Interviewer: The target is the ribonuclease VapC from Thermodesulfobacteriota: MGYMLDTNTCINLIKHRPASIQKKLSSIAVGEVAVSSMVAAELWYGVANSRKKKENQEALEDFFHHVDVLHWPKEAARLYGEIRTELKRNGTPIGAMDLLIAVHGMFLNTILVTDNEKEFAQVPGLKIENWVNR

The starting nanobody, numbered sequentially, is: QVQLVESGGGLVQAGGSLRLSCTASGYGYSIVLMAWYRQAPGKERELVAAIVPNGYIIYADSVKGRFTISRDNTKNTVSLQMDSLKPEDTAVYYCNAIARARGTFVVSEFWGQGTQVTVSS

Predicted starting complex, target first:
């Protein structure tokens, strides 16, 4: 079973290193943790928008040596459209970026790691774990 | 390598039913998505139904309420129950699978050889 991390989980790993996330990550084999290119885009925005660009770039590049960064698969595009339409019909839309991340995890049959359980729980069939306080 | 074996095609009168079956086999892969596509003469191949790894199901609008996709994960088998068949359902039906190589995130797409479904008026 593979894991995919959302943006906030990555930020916590890079900057705050909470013990609960560090403990969980140390129990998982290398090559079983990944991030979407959509998450990578958000993390690079964070670097570009930061006061300490060089330091943050180095930290992010080091982080990417430890997780796989995956292209968002074009084959998941129809799934994204179908789920987005269903959520809109049900009056429970989520942000477009969050849904891209969630669908990427669903498509690869992974567990999405997030601390925003309320938002992601709206996505039908998505497997979620929260590594904070675990 | 993943091999897809399809069965269940044939000739049926309008209003009738058919059940297609597809079994995926292959060492070193985990089957994460299975689908049925169809291609009528002179038309593009189109999605009919898919069952995604987390249990989410997609149907083409033209088959909603008439076709039912199901999956037996213990046998890596996907079935398409086709009820209330119409002449416009006449096509070659293809099984499709997305598989992830074990121990990686690398995916590959695999196709069956197709099975003919013919619906006479």
């Amino acid at each position: 079973m593979g894991y995919m991390l959302d943006t906030n989980t990555c930020i916590n790993l890079i900057k705050h290193r909470p013990a609960s996330i560090q403990k969980k990550l140390s129990s998982i084999a290398v090559g079983e943790v990944a991030v979407s290119s959509m998450v990578a885009a958000e993390l690079w925005y964070g670097v570009a928008n930061s006061r300490k660009k060089k330091e943050n770039q180095e930290a992010l590049e080091d982080f990417f040596h430890h997780v796989d960064v995956l292209h968002w698969p074009k084959e998941a595009a129809r799934l994204y459209g179908e789920i987005r339409t269903e959520l809109k019909r049900n009056g429970t839309p989520i942000g477009a970026m969050d849904l891209l991340i969630a669908v990427h995890g669903m498509f690869l049959n992974t567990i999405l790691v997030t601390d925003n359980e309320k938002e992601f729980a709206q996505v039908p069939g998505l497997k979620i774990e929260n590594w904070v306080n675990r | 390598q993943v091999q897809l074996v399809e069965s269940g095609g044939g000739l049926v009168q309008a209003g009738g039913s058919l059940r297609l079956s597809c079994t995926a086999s292959g060492y070193g892969y985990s089957i994460v998505l299975m689908a049925w596509y169809r291609q009528a003469p002179g038309k593009e191949r189109e999605l009919v139904a898919a069952i995604v790894p987390n249990g989410y199901i997609i149907y083409a609008d033209s088959v909603k309420g008439r076709f039912t996709i199901s999956r037996d994960n213990t046998k890596n088998t996907v079935s398409l129950q086709m009820d209330s068949l119409k002449p416009e359902d006449t096509a070659v039906y293809y099984c499709n699978a997305i598989a992830r190589a074990r121990g990686t995130f690398v995916v590959s797409e695999f196709w069956g050889q197709g099975t003919q479904v013919t619906v006479s008026s």

Designer: Every structure and outcome here is a computer prediction, and none is measured.

Interviewer: The first candidate is V32P/L33E/V52I/Y56F. Binder V32 rests on target N109, while L33 and V52 graze target F107 and L79. Binder Y56 lies against target L79, I83, M106 and P124 and hydrogen-bonds to E86. Does predicted binding get worse or better?

Designer: Much worse, most likely, with no reliable pose. Phenylalanine lacks the hydroxyl for bonding to E86, but any of these replacements could contribute.

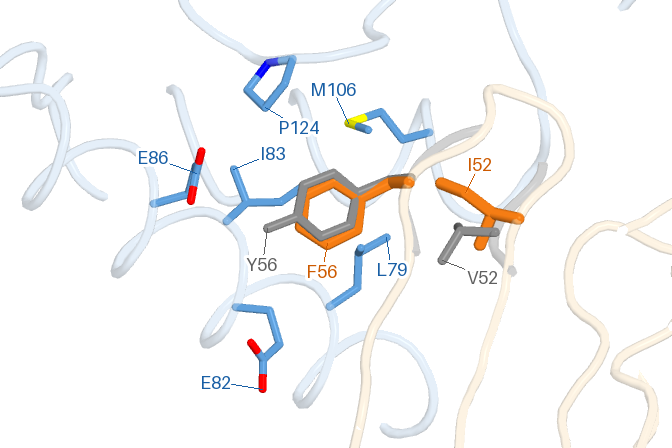
Y56F and V52I near target L79, I83 and E86, with old side chains gray, new ones orange and target residues blue. The close-ups each come from a single predicted structure, whose polar contacts are dashed; the text follows the consensus of the predictions, so the two can differ.

Interviewer: Y56S/G103T changes that tyrosine and a CDR3 glycine skimming target G31. Is modelled binding better or worse than the parent sequence's?

Designer: Far worse, and the binder's placement is uncertain. Serine is probably too short to cover the tyrosine's hydrophobic patch, though G103T may also matter.

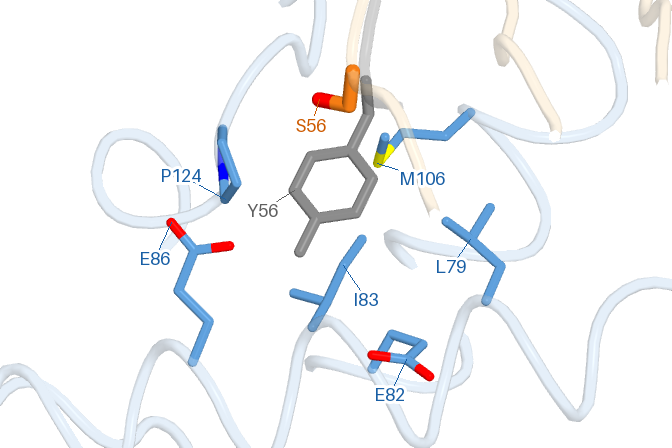
Y56S overlaid on the parent pose, near target L79, I83 and E86.

Interviewer: In V32A/P53S/N54T/F105I, binder V32 and P53 start against target N109. N54 touches target M106 and bonds to G125's backbone, while F105 covers target G2, E32, V33, A34, L70 and T110. Is this predicted to outperform the parent?

Designer: No, it underperforms badly, without a dependable pose. Losing the broad aromatic ring is one plausible cause among several.

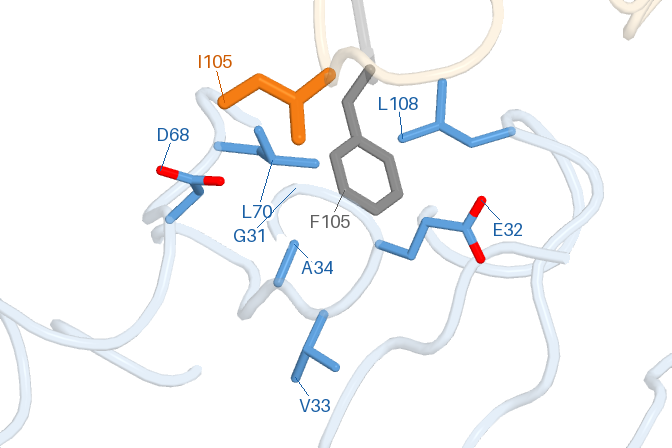
F105I near target E32, V33, A34 and L70.

Interviewer: What is the expected outcome of Y56V alone, replacing the CDR2 tyrosine that bonds to target E86?

Designer: Probably diminished binding. Valine keeps target L79 and I83 but loses M106, P124 and the hydrogen bond, suggesting that hydrophobicity without reach is insufficient.

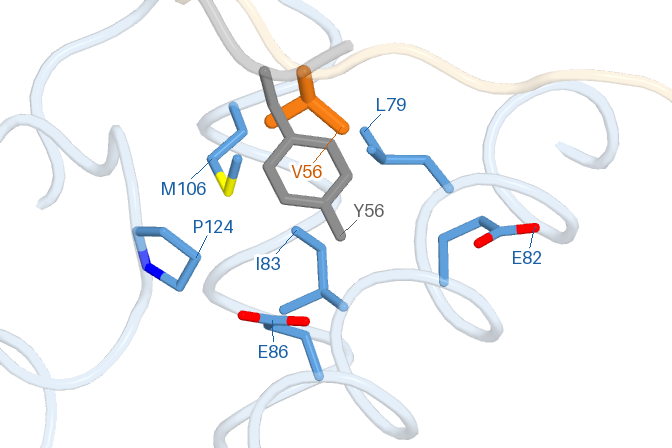
Y56V near target L79, I83, E86 and M106.

Interviewer: N54Y/V107L replaces the asparagine bonded to target G125 and a CDR3 valine brushing target L108. Would predicted binding be stronger or weaker?

Designer: Weaker, it seems. Y54 bonds to target N109 instead, and L107 packs against target F107 and L108. Binder I58 gains target R78, while P53 loses N109. The additions may not compensate for the lost backbone bond.

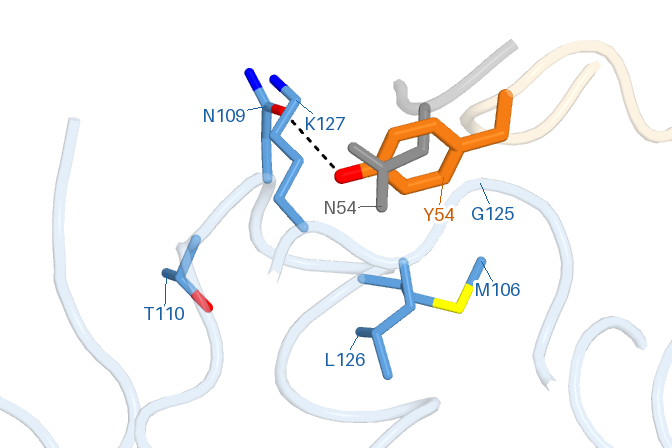
N54Y near target M106, N109 and G125.

Interviewer: With I98L/R100K, binder I98 starts against target F107, and R100 bonds to target L108's backbone. Does modelled binding get worse or better?

Designer: Worse, most likely. Leucine keeps F107 and adds target E75, but lysine only grazes L108. Arginine's longer, branched donor group may suit that backbone better, although neither replacement is isolated.

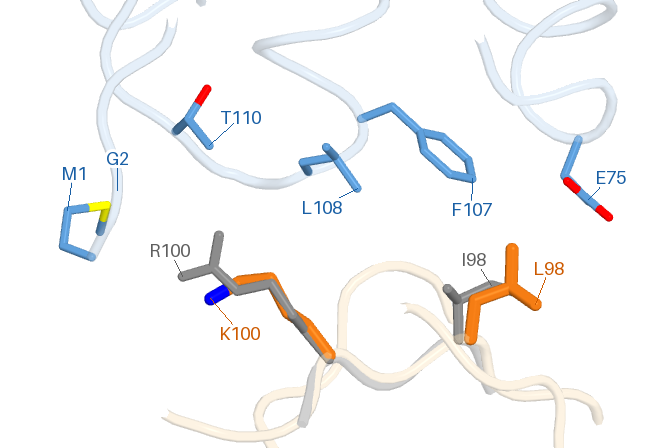
I98L/R100K near target E75, F107 and L108.

Interviewer: Tell me whether V52I alone, where binder valine hardly reaches target L79, leaves predicted binding better or worse.

Designer: Better, so it becomes the parent sequence. Isoleucine packs against L79, its extra carbon probably filling a hydrophobic gap. The first candidate's setback therefore likely involves its other replacements.

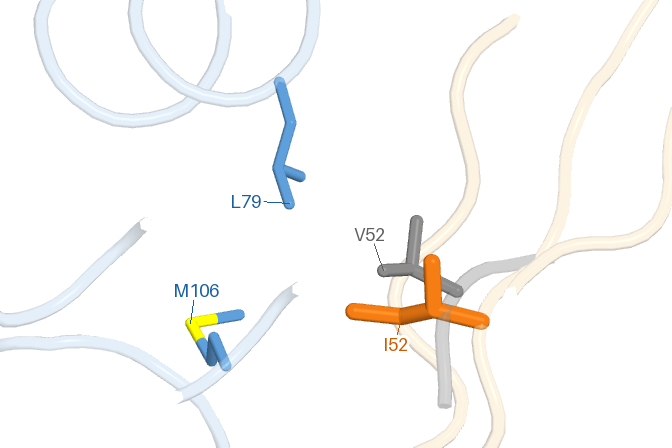
V52I near target L79 and M106.

Interviewer: Binder T104 just brushes target G31. Is T104S predicted to outperform the parent?

Designer: No, they perform alike, and the parent stays. Serine makes no lasting contact, so the threonine's methyl apparently contributes little.

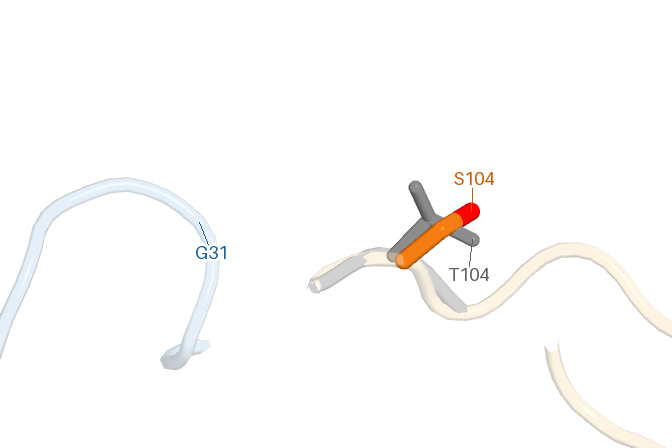
T104S near target G31.

Interviewer: Consider L33F/P53Y/I58R/F105I. Binder L33 grazes target F107, P53 meets N109, I58 lies on R78, L79 and E82, and F105 covers the patch around A34. What is the expected outcome?

Designer: Probably greatly diminished binding. F33 packs against target E75 and F107, and Y53 bonds to target M106 and N109. However, R58 loses L79 and E82 and sits near the positive target R78. I105 gains a backbone bond to target G31 but loses V33 and L70, and binder N54 loses G125. Repulsion and lost packing may outweigh the gains.

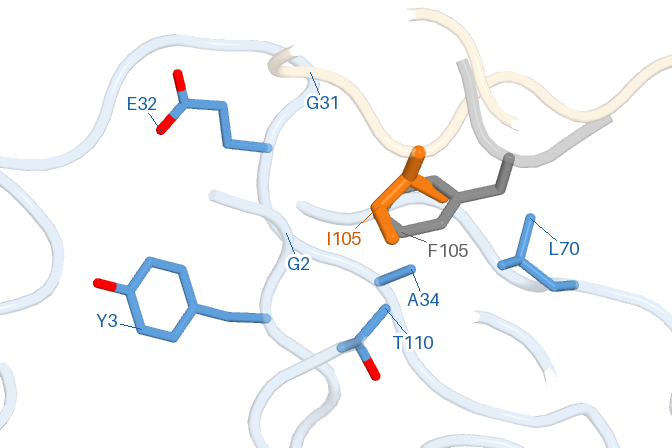
F105I near target G31, E32, A34 and L70.

Interviewer: Y56F/F105V alters the binder's aromatics at target E86 and A34. Would predicted binding be stronger or weaker?

Designer: Much weaker, it seems, with no trustworthy pose. Removing a hydroxyl and a ring could undermine both patches, but I cannot separate the effects.

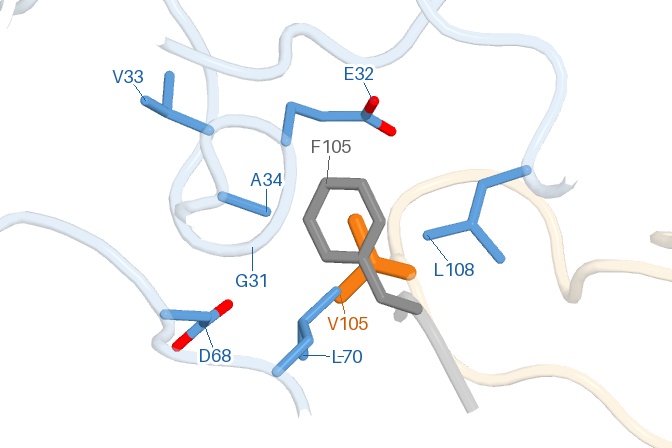
F105V near target V33, A34 and L70.

Interviewer: Does modelled binding get worse or better with P53K, replacing the proline against target N109?

Designer: Most likely neither, so proline stays. Lysine retains N109, while binder Y56 gains target M106 and V32 loses L108. Position 53 appears fairly tolerant.

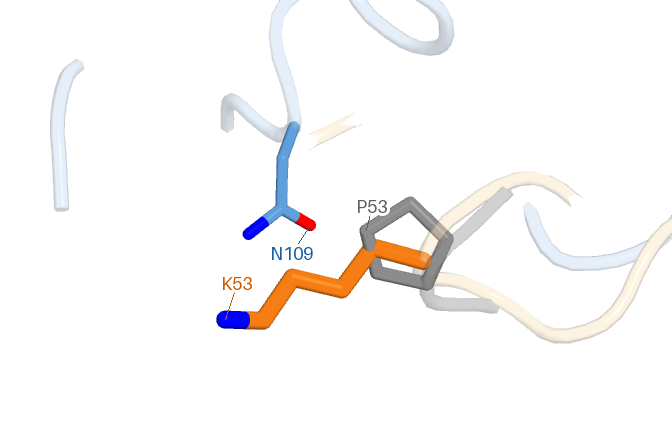
P53K near target N109.

Interviewer: F105H changes only the ring covering target G2, E32, V33, A34, L70 and T110. Is predicted binding better or worse?

Designer: Far worse. Histidine bonds to target D68 and keeps L70 but loses the rest. That patch seems to favor a broad nonpolar ring over a smaller polar one.

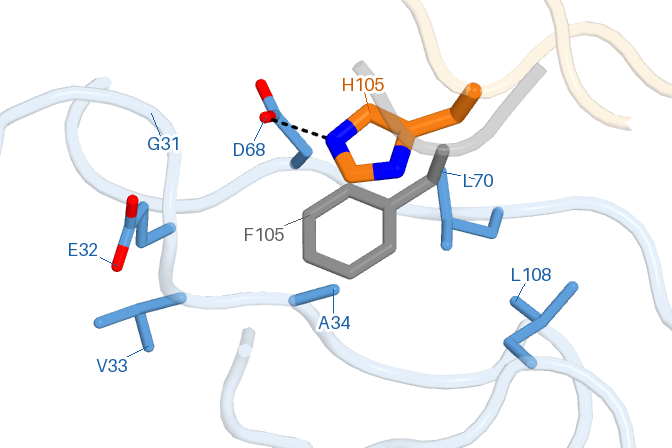
F105H near target A34, D68 and L70.

Interviewer: In V32L/V107I, binder V32 currently packs against target L108, which V107 just skims. Is this predicted to outperform the parent?

Designer: Yes, and both replacements carry forward. L32 keeps L108, and I107 lightly touches target P73, E75, F107 and L108. Binder I52 gains target M106 and N54 bonds to P124's backbone, though F105 loses T110. CDR2 may sit more snugly, but neither replacement earns individual credit.

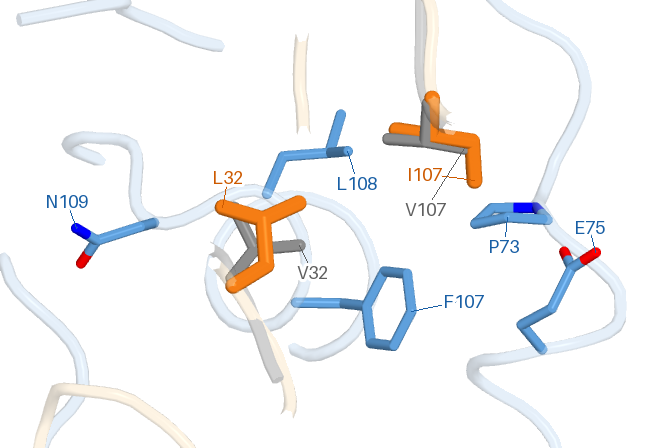
V32L/V107I near target P73, E75, F107 and L108.

Interviewer: What is expected from L32W/Y56N, replacing the leucine on target L108 and the tyrosine spanning target L79, I83, E86 and P124?

Designer: Probably sharply diminished binding, with no settled pose. Asparagine lacks tyrosine's reach and hydrophobic face, and tryptophan might crowd L108.

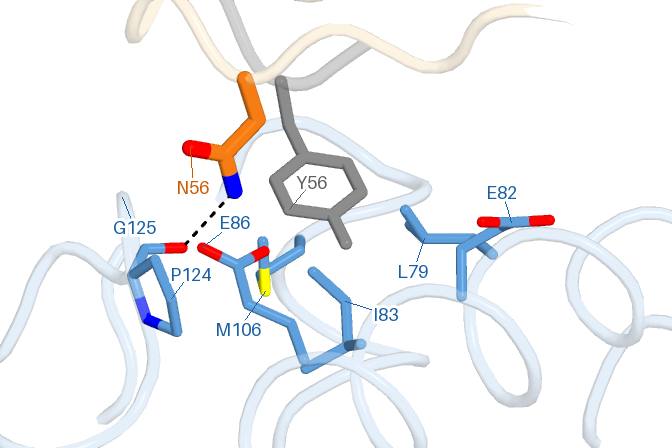
Y56N near target L79, I83, E86 and P124.

Interviewer: For L32V/P53A/I57P/V106E, binder L32 touches target L108 and P53 touches N109, while binder I57 and V106 make no consistent contact. Would predicted binding be stronger or weaker?

Designer: Stronger, it seems, making this the parent. The restored V32 meets target F107 and L108, A53 keeps N109, and F105 regains T110. P57 and E106 still lack steady contacts. Loop shape could matter, but these small shifts don't fully explain the gain.

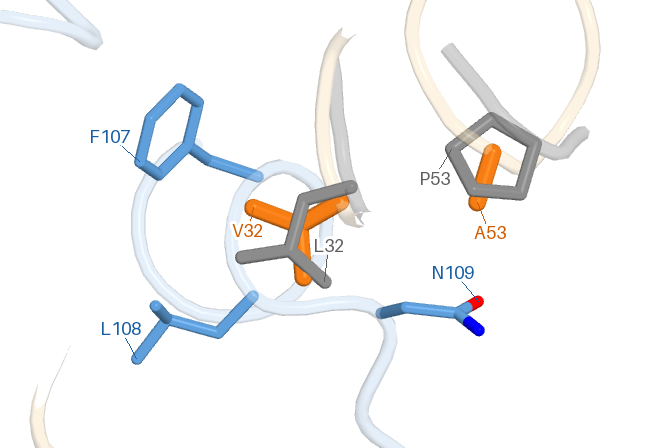
L32V and P53A near target F107, L108 and N109.

Interviewer: Take I52L/A53G/N54S/F105R. Binder I52 packs against target L79 and M106, A53 meets N109, N54 bonds to the P124 and G125 backbone, and F105 covers the A34 patch. Does predicted binding get worse or better?

Designer: Much worse, most likely, and no credible pose emerges. Arginine puts charge where a nonpolar ring sat, and the CDR2 replacements may also loosen the fit.

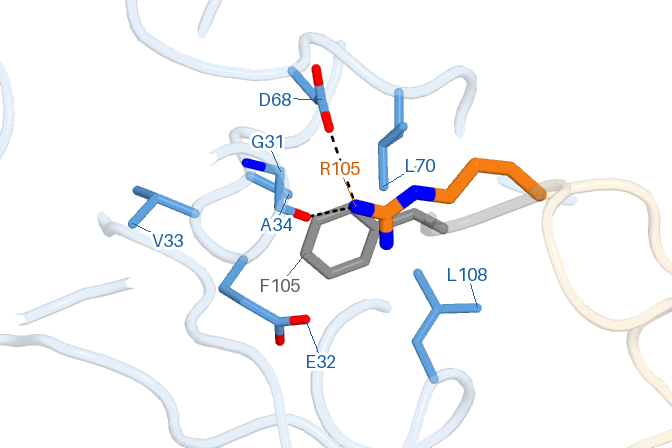
F105R near target E32, A34, D68 and L70.

Interviewer: Which design comes out best?

Designer: The one carrying V52I/P53A/I57P/V106E/V107I, with valine back at 32. Its modelled interface is confident, and predicted binding is far better than at the start: QVQLVESGGGLVQAGGSLRLSCTASGYGYSIVLMAWYRQAPGKERELVAAIIANGYPIYADSVKGRFTISRDNTKNTVSLQMDSLKPEDTAVYYCNAIARARGTFEISEFWGQGTQVTVSS

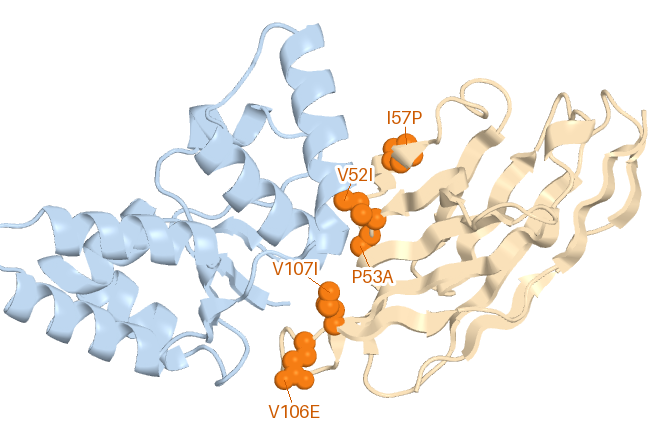
The final complex, with the target pale blue, the binder pale orange and changed side chains as orange spheres.

Interviewer: What does this target want from a binder?

Designer: The predictions favor two aromatic anchors: tyrosine at binder 56, covering target L79, I83, M106 and P124 while bonding to E86, and phenylalanine at 105, over target V33, A34 and L70. Every candidate replacing either fares worse, and single replacements implicate both.

Around them, they favor isoleucine at 52 against target L79 and M106, and aliphatic side chains at 32, 33, 58, 98 and 107, facing target L79, F107 or L108. Binder N54 and R100 appear worth keeping as donors to the target's backbone, though that evidence comes from combined replacements. Positions 53 and 104 allow some variation.

They argue against shrinking the anchors, putting polar side chains at 105 and, more tentatively, placing positive charge at 58 beside target R78.